# Mutating a nanobody against UPF0250 protein MCA0107

The target, UPF0250 protein MCA0107 from Methylococcus: MSLDALLEFPCEFPIKVFGPAEGDFAASVEAAVRLAAPELEELGVAVRASGGGRFVAVTVTFIASSQAQIEAIYQRIGTLPGVLMVL

The starting nanobody, numbered sequentially along its chain: QVQLQESGGGLVQAGGSLRLTCALSERLSRRYVLGWFRQPPGKEREFVASLNNFGDLTHYTDSVKGRFTISRDNAENTLYLQMNSLKTEDTAVYYCAASDRRTISDLDEFDYWGQGTQVTVSS

Predicted complex (target, then binder):
């Protein structure tokens, strides 16, 4: 397995975000992605319970066109209230 | 199977700086996430910072933003946490961790963990 593979665009890119289980955190994550990258046509969203149900893990998956696009999405997600960890 | 070993902890006065080092026994894929966690006295282990190797993307918990910097040196196979403007509430055992991002299903389910290094910040 190559540990040094470089990103080649376009590529499928997942971001996993952990946050509060209450409210509409997953919708907030999706909205943040759409605001940061309005050019995206498709966005995969998966939600899983975490921390014994106190938190959720939201995975957003998209076809990334550049490193700048990925960075913009990461930055926007990182500003959401209640974010515990962004991977 | 990768092994992680932290070093660089110690006693430092508030306002001071420390640089933590995490040596990895083998290179990790760029798709792996590297992170620092800490366990303050009498509290649960908590997230501090992460470095996403696909694009060198970072995220920090709010209490350390602007003061801590996570970074890596691929040539030395080493992860760093530069801690500046230290406060007494930063006192904790610090752990480095690594995992394939796609397999993490809970906050503390990283695949690989170090044994920890103590950081004590005195007033």
């Amino acid at each position: 397995m190559s540990l040094d593979a470089l990103l080649e665009f376009p590529c499928e890119f997942p971001i996993k975000v952990f946050g509060p289980a209450e409210g509409d955190f997953a919708a907030s994550v999706e909205a943040a992605v759409r605001l940061a990258a309005p050019e995206l046509e498709e966005l995969g969203v998966a939600v899983r319970a975490s921390g014994g149900g106190r938190f959720v893990a939201v995975t957003v998956t998209f076809i990334a066109s550049s490193q700048a696009q990925i960075e913009a999405i990461y930055q926007r997600i990182g500003t959401l209230p209640g974010v515990l960890m962004v991977l | 199977q990768v092994q992680l070993q932290e070093s660089g902890g110690g006693l430092v006065q508030a306002g001071g700086s420390l640089r933590l080092t995490c040596a990895l026994s083998e290179r990790l894929s760029r798709r792996y996430v590297l992170g620092w966690f800490r366990q303050p006295p009498g509290k649960e282990r908590e997230f501090v910072a992460s470095l996403n190797n696909f694009g060198d993307l970072t995220h920090y918990t709010d209490s350390v933003k602007g003061r801590f910097t996570i970074s890596r040196d691929n040539a030395e196979n080493t992860l760093y946490l530069q801690m500046n403007s230290l406060k007494t509430e930063d006192t904790a055992v610090y752990y480095c961790a690594a995992s394939d991002r796609r397999t993490i299903s809970d906050l503390d389910e990283f695949d690989y963990w170090g044994q920890g290094t103590q950081v004590t910040v005195s007033s």

Every structure and every effect on binding described here was a computer prediction, and none was measured.

## 1. S99T

We began with S99T, which left predicted binding essentially unchanged. Neither serine nor threonine at this CDR3 position made lasting contact with the target, so the extra methyl group had no partner there. A few contacts elsewhere were exchanged, and the starting design remained the running best.

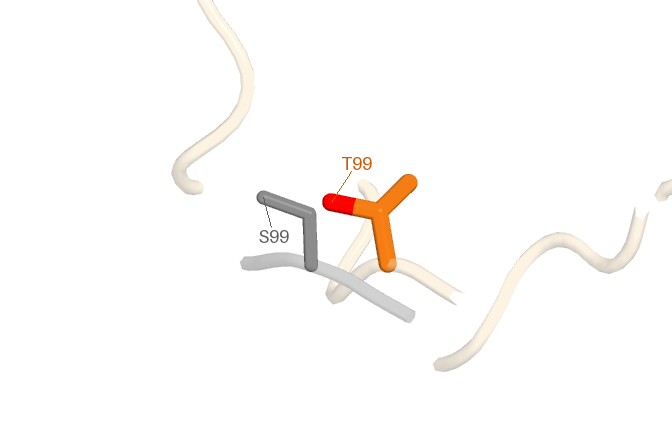
S99T, with no target residue near enough to draw; close-ups show the old side chain in gray, the new one in orange and target residues in blue. Each close-up shows one of several predicted models, with close polar atoms joined by dashes; the text follows the consensus of the predictions, so the two can differ.

## 2. G55A + I104S

G55A + I104S produced a large predicted gain. In CDR2, Gly55 had only grazed the target, whereas alanine rested against the target's helical Tyr74 and made a backbone hydrogen bond to Gln75. In CDR3, Ser104 kept the backbone hydrogen bond to target Lys16 but gave up isoleucine's packing on Phe18 and Leu87.

The nanobody also shifted, and CDR1 gripped the target's Asp4 through a hydrogen bond from Ser29 and a salt bridge from Arg31. We could not divide the credit between the mutations, and both entered the running best.

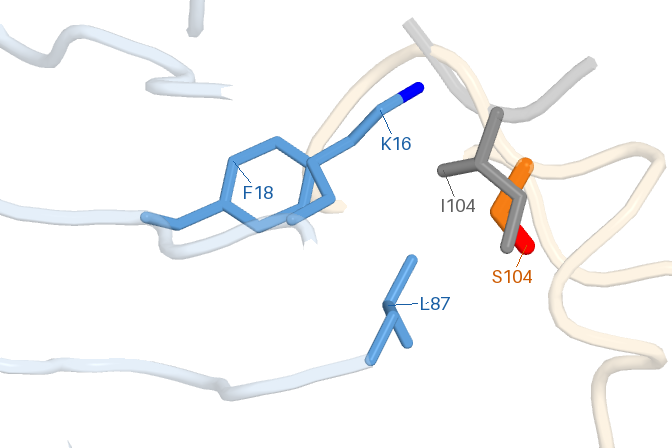
I104S beside target Lys16, Phe18 and Leu87.

## 3. H59W + L107V

For H59W + L107V, the result was a large predicted loss. His59 in CDR2 had hydrogen-bonded to the backbone of target Gly78; tryptophan packed nearby without that bond. Leu107 in CDR3 had covered the target's Phe18, Phe55, Leu84 and Met85, a hydrophobic strand surface that the shorter valine hardly reached. The pose moved, and the Asp4 salt bridge broke. Either mutation could have been responsible, and neither was kept.

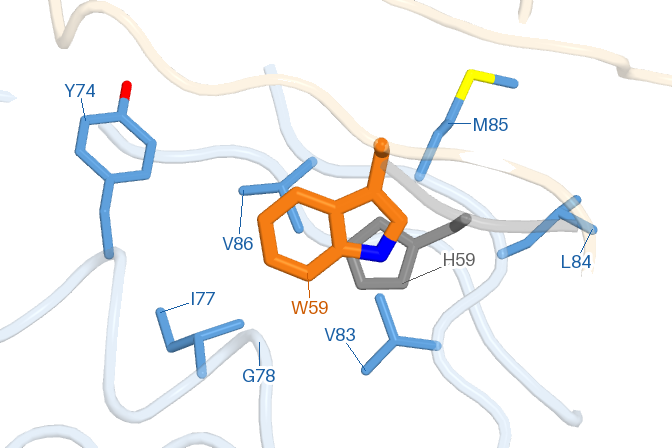
H59W among target residues including Gly78, Val83, Met85 and Val86.

## 4. N52T + R102F

N52T + R102F gave a predicted loss. In CDR2, threonine traded Asn52's hydrogen bond to the target's Val86 backbone for packing on Tyr74. In CDR3, phenylalanine reached target Pro14, where Arg102 had as yet no stable partner. But the nanobody shifted, and Ser29 and Arg31 lost their bonds to target Asp4, which may have outweighed the new packing. We dropped the pair.

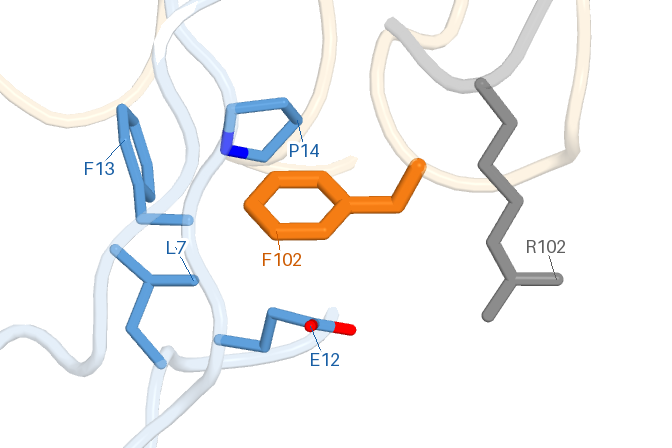
R102F near target Leu7, Glu12, Phe13 and Pro14, with the old binder superimposed on the new pose.

## 5. V33F

With V33F came a predicted gain. This CDR1 valine had touched the target's Met85 and Leu87. Phenylalanine kept Leu87 and exchanged Met85 for Leu3, linking the target's final strand to its N-terminal loop. The binder's Arg102 also settled against target Phe13 and Pro14. The larger ring probably helped by drawing these hydrophobic surfaces into one patch, and Phe33 joined the running best.

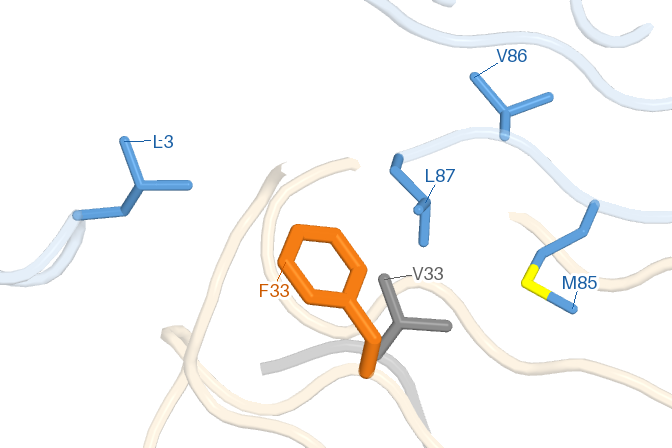
V33F with target Leu3, Met85, Val86 and Leu87.

## 6. L107I

L107I made no appreciable difference to predicted binding. Isoleucine lost leucine's contact with target Phe55 but still covered Phe18, Leu84 and Met85, and kept the backbone hydrogen bond to the target's Ser50. Set beside the earlier valine, this suggested that hydrophobic reach mattered more than exact branching. Leu107 stayed.

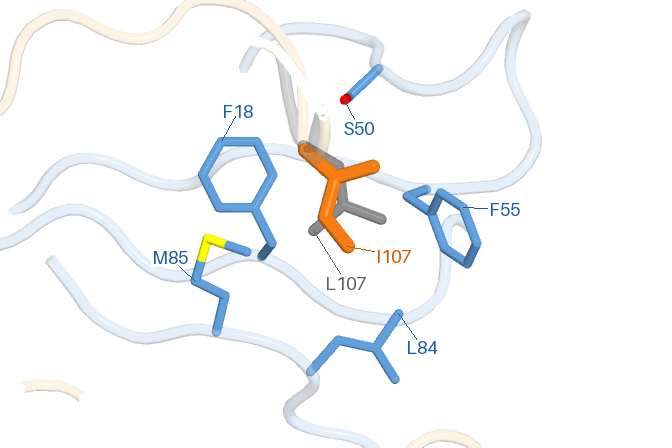
L107I against target Phe18, Ser50, Phe55, Leu84 and Met85.

## 7. A55G + S104I

A55G + S104I, which restored both starting residues, led to a large predicted loss. Gly55 surrendered alanine's contacts with target Tyr74 and Gln75, while Ile104 regained Leu87 but not Phe18. The pose changed, and the binder's Ser29, Arg30 and Arg31 lost hydrogen bonds to target Asp4. Alanine's methyl group and more restricted backbone may have been steadying CDR2, although this pair could not establish that. The running best stood.

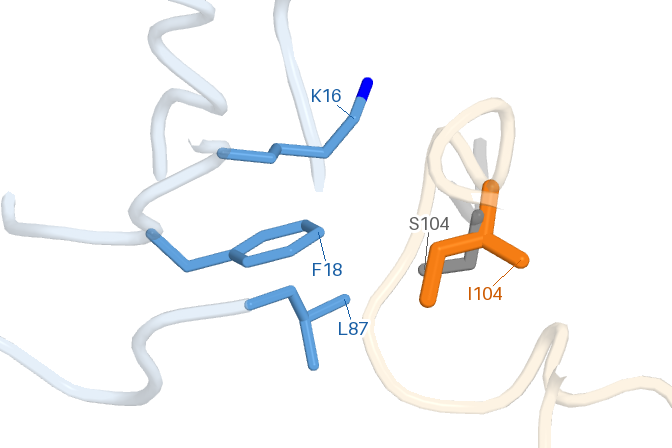
S104I next to target Lys16, Phe18 and Leu87.

## 8. N52T + R102F

We met N52T + R102F again, now alongside Phe33, and the predicted loss was large. This time Thr52 preserved the hydrogen bond to the target's Val86 backbone. Arg102, however, had been lying against target Leu3, Phe13 and Pro14, and phenylalanine merely brushed Leu3. The CDR1 hydrogen bonds to Asp4 also vanished. The same pair plausibly cost more because the arginine now had contacts to lose, and it was again discarded.

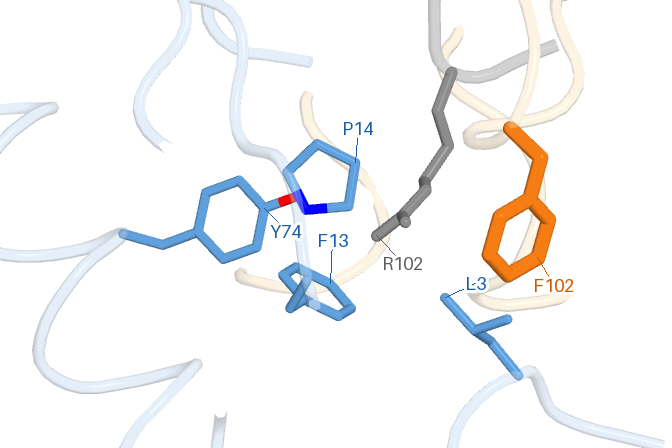
R102F with target Leu3, Phe13, Pro14 and Tyr74.

## 9. A55W + R102K

A large predicted loss followed A55W + R102K. Trp55 spread across the target's Leu7, Phe13, Gln67, Ile70, Glu71 and Tyr74, but lacked alanine's backbone bond to Gln75. Lys102 kept the positive charge yet held none of arginine's contacts, and CDR1 again lost its hydrogen bonds to target Asp4. Whichever mutation was at fault, broad packing by the tryptophan did not compensate, so neither went forward.

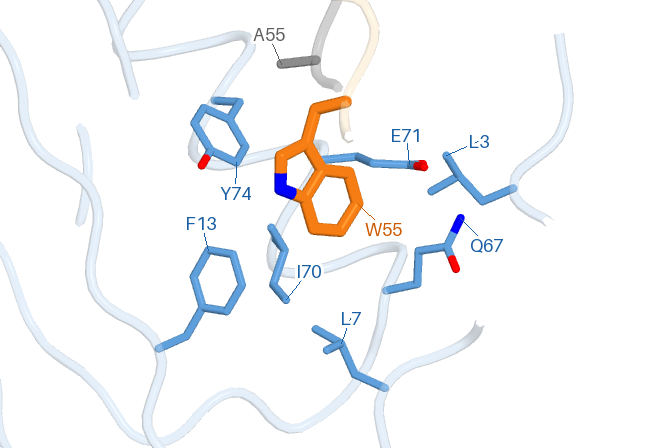
A55W among target residues including Leu7, Phe13, Ile70, Glu71 and Tyr74.

## 10. R102L

On its own, R102L caused a large predicted loss. Leucine touched target Leu87 but abandoned Leu3, Phe13 and Pro14. Here we could finally judge position 102 separately, and a hydrophobic side chain was no substitute, even on this hydrophobic patch. Arginine's long stem and flat guanidinium group probably covered surfaces that leucine could not reach. We kept Arg102.

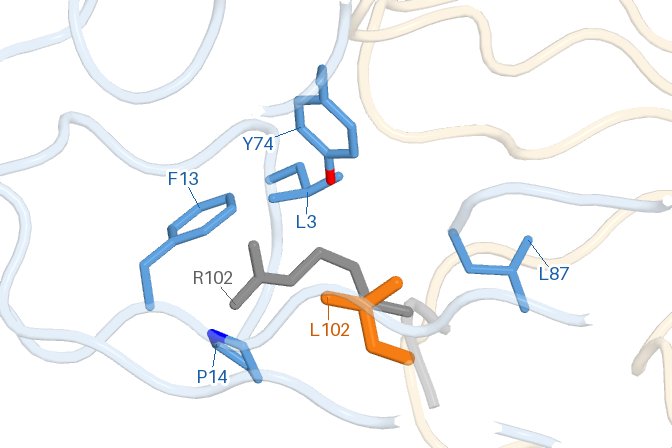
R102L beside target Leu3, Phe13, Pro14, Tyr74 and Leu87.

## 11. S29V + H59Y

The mutant S29V + H59Y showed a large predicted loss. Valine has no hydroxyl group, so Ser29's hydrogen bond to target Asp4 disappeared. Tyr59 lay along the target from Val83 to Val86 but, like the earlier tryptophan, missed histidine's bond to the Gly78 backbone. The pose shifted, and the binder's Arg30 and Arg31 lost their backbone bonds to Asp4. Each mutation had removed a polar anchor, so the cause remained ambiguous, and both were set aside.

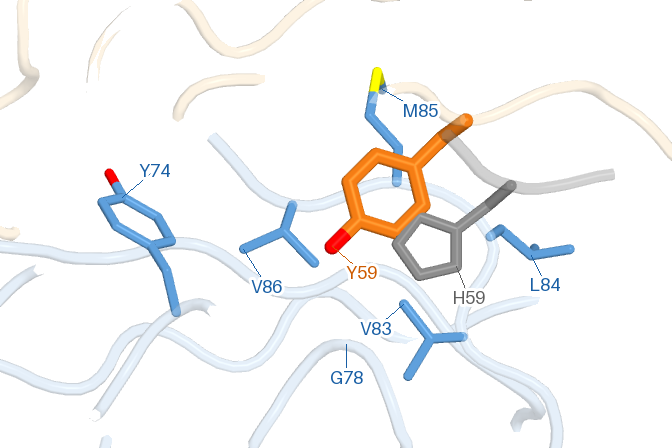
H59Y near target Gly78 and the stretch from Val83 to Val86.

## 12. S104F

S104F brought a large predicted loss. Phenylalanine packed against target Lys16 and Leu87, but the backbone hydrogen bond that Ser104 had made to Lys16 was gone. The nanobody moved, and the CDR1 hydrogen bonds to target Asp4 broke. The ring may have been too bulky to sit here without disturbing the rest of the interface. The running best kept its serine.

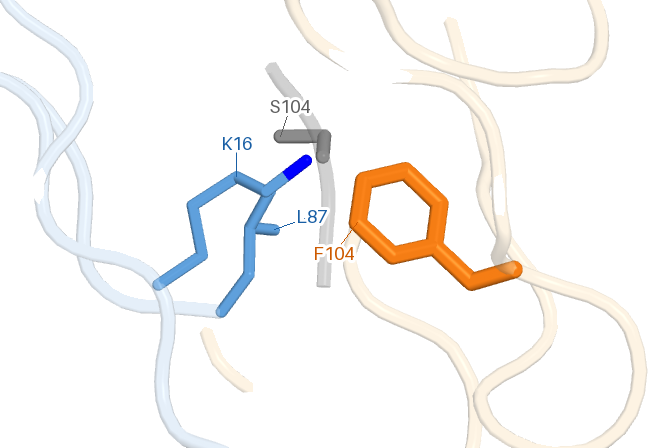
S104F by target Lys16 and Leu87, with the old binder superimposed on the new pose.

## 13. S99T + S104I

S99T + S104I delivered a predicted gain. Thr99 again had no lasting target contact. Ile104 held the backbone bond to target Lys16 while packing on Phe18 and Leu87, and the binder's Ser105 gained a backbone bond to target Ser50. Isoleucine was the likelier contributor, though it was not tested alone.

Both mutations entered the running best. Since isoleucine was evidently acceptable here, the large swings with mutants 2 and 7 now seemed more likely to have come from position 55.

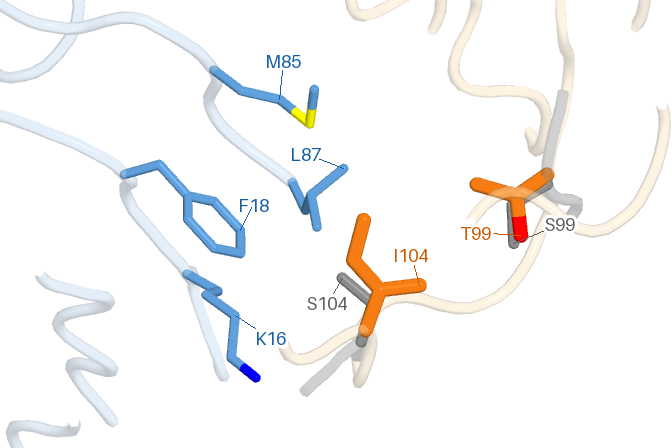
S104I, from S99T + S104I, with target Lys16, Phe18, Met85 and Leu87.

## 14. D106E

Predicted binding held about level with D106E. Glutamate reproduced the hydrogen bonds from this CDR3 aspartate to the target's Ser50 and the backbone of Gly51. The site apparently accommodated a carboxylate at either length, and Asp106 remained.

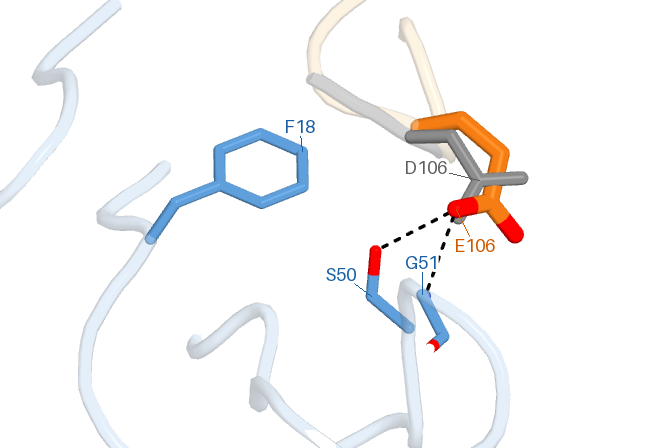
D106E near target Phe18, Ser50 and Gly51.

## 15. L57F

L57F resulted in a large predicted loss. In CDR2, both leucine and phenylalanine lay against the target's Tyr74, Gly78 and Val86, where helix meets strand. Elsewhere, the binder's Arg102 slipped off target Pro14. The rigid ring may have fitted less well, but the contacts did not really explain so large an effect. We retained Leu57.

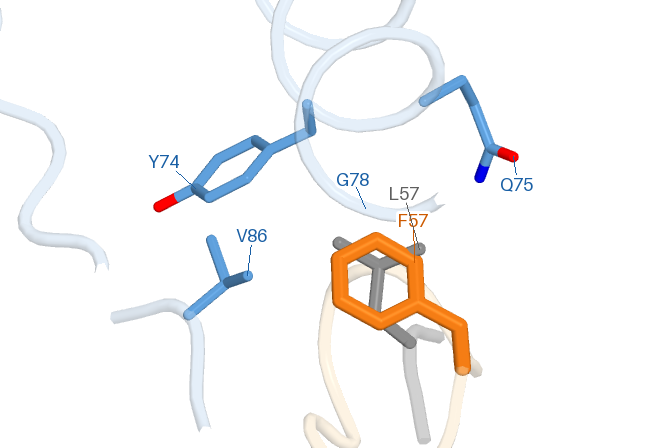
L57F against target Tyr74, Gln75, Gly78 and Val86.

## 16. R102N

R102N incurred a large predicted loss. By now Arg102 packed on target Leu3, Phe13, Pro14 and Leu87 and hydrogen-bonded to the Pro14 backbone. Asparagine kept only Leu87, and the binder's Arg31 lost its backbone bond to target Asp4. Like leucine, this polar side chain was probably too short to span the site. Arginine stayed.

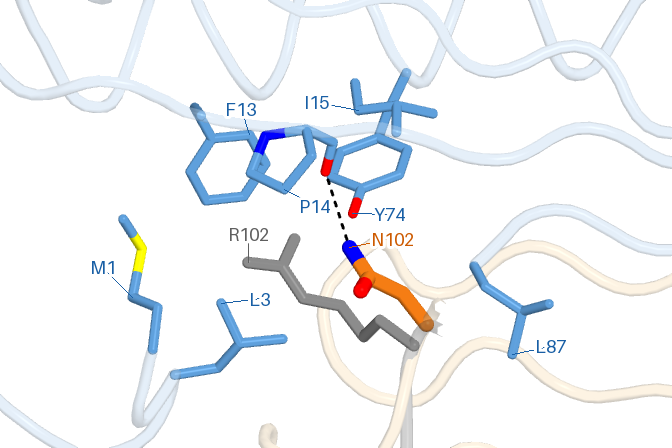
R102N among target residues including Leu3, Phe13, Pro14 and Leu87.

## 17. S105Q

The prediction for S105Q was essentially neutral. Glutamine preserved this CDR3 position's backbone bond to target Ser50 and added both packing and a hydrogen bond with Arg48. Perhaps holding long, flexible polar side chains in place cost about as much as the contact returned. Ser105 was left as it was.

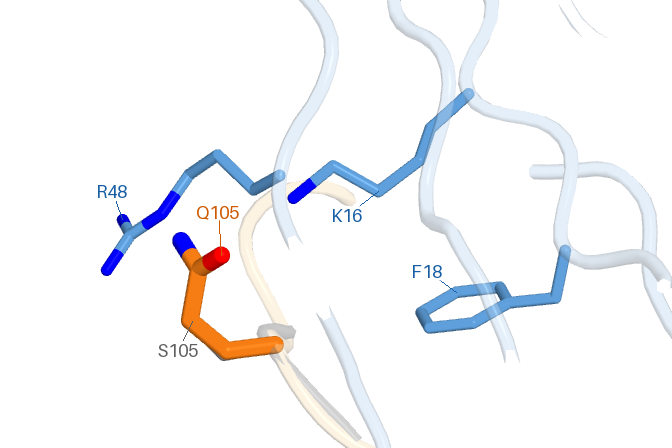
S105Q with target Lys16, Phe18 and Arg48.

## 18. F33I + R102S

For F33I + R102S we saw a large predicted loss. Ile33 touched target Met85 and Leu87, as the original valine had, but no longer reached Leu3. Ser102 had no stable target contact. The binder's neighboring Arg101 picked up hydrogen bonds to target Tyr74 and the backbones of Pro14 and Leu87, without rescuing the mutant. Both mutations withdrew from the Leu3 patch, so either could have contributed, and neither was adopted.

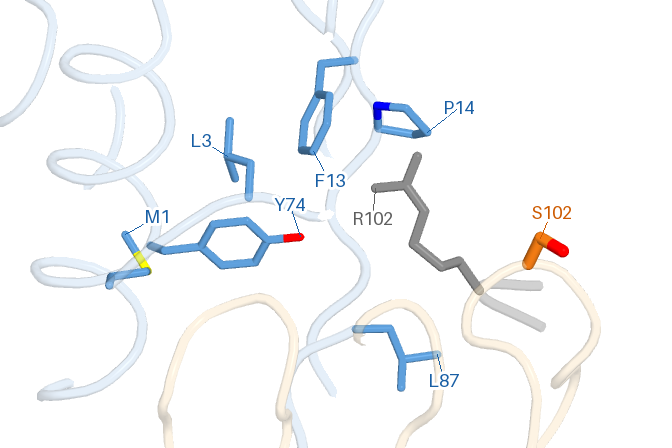
R102S near target residues including Leu3, Phe13, Pro14 and Leu87.

## 19. I104F

I104F gave a large predicted loss. Phenylalanine kept the backbone bond to target Lys16 and the packing on Phe18 and Leu87, and even added Met85. However, the binder's Arg102 lost target Leu3 and Phe13 to Arg101, and Arg31 lost its backbone bond to Asp4. As with S104F, the ring seemed to find local contacts at the expense of the wider interface. Ile104 stayed.

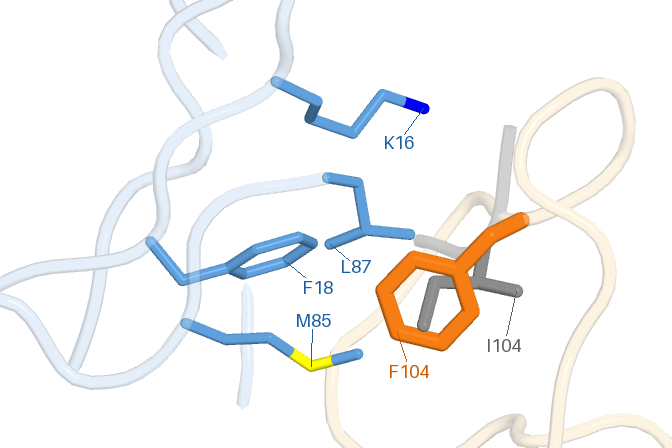
I104F beside target Lys16, Phe18, Met85 and Leu87.

## The resulting design and what the target wants

The best design overall was mutant 13: QVQLQESGGGLVQAGGSLRLTCALSERLSRRYFLGWFRQPPGKEREFVASLNNFADLTHYTDSVKGRFTISRDNAENTLYLQMNSLKTEDTAVYYCAATDRRTISDLDEFDYWGQGTQVTVSS

It differed from the start by V33F + G55A + S99T, with position 104 back at isoleucine. It showed a large predicted gain over the starting nanobody, and its interface was modelled with confidence.

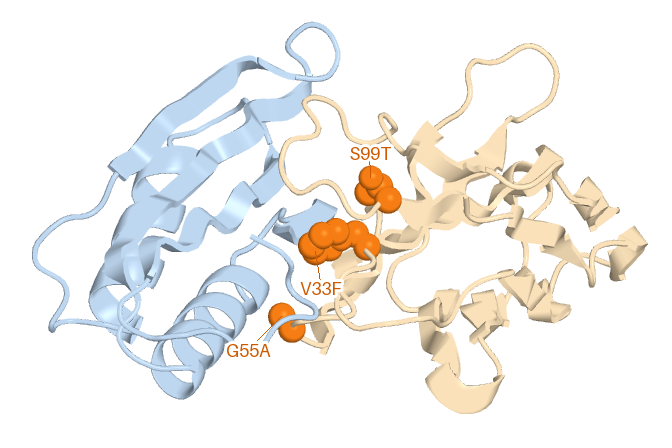
The final complex, with the target in pale blue, the binder in pale orange and side chains that differ from the start as orange spheres.

The predictions favored hydrophobic cover for the target's strands, especially Phe18 and Leu84 through Leu87. On the binder, that meant isoleucine at 104 and leucine or isoleucine at 107, supported by Phe47 and Phe110. Toward the target's Leu3, Phe13 and Pro14, they favored an aromatic ring at binder position 33 and the long reach of arginine at 102. Against the target helix bearing Tyr74, they favored alanine at 55, though it was never tested alone, and leucine at 57.

Polar anchors surrounded this packing. The binder's Ser29, Arg30 and Arg31 held target Asp4, a grip that weakened in many predicted losses. Asn52 and His59 bonded to the target backbone at Val86 and Gly78, although both were changed only in pairs. CDR3 used its backbone to hold target Lys16 and Ser50, and either acidic residue served at 106. Binder positions 99 and 105 tolerated the substitutions tried.

The predictions argued against replacing Arg102, putting phenylalanine at 57 or 104, and trading those polar anchors for bulk. Added contacts at one position did not pay when the surrounding ones were lost.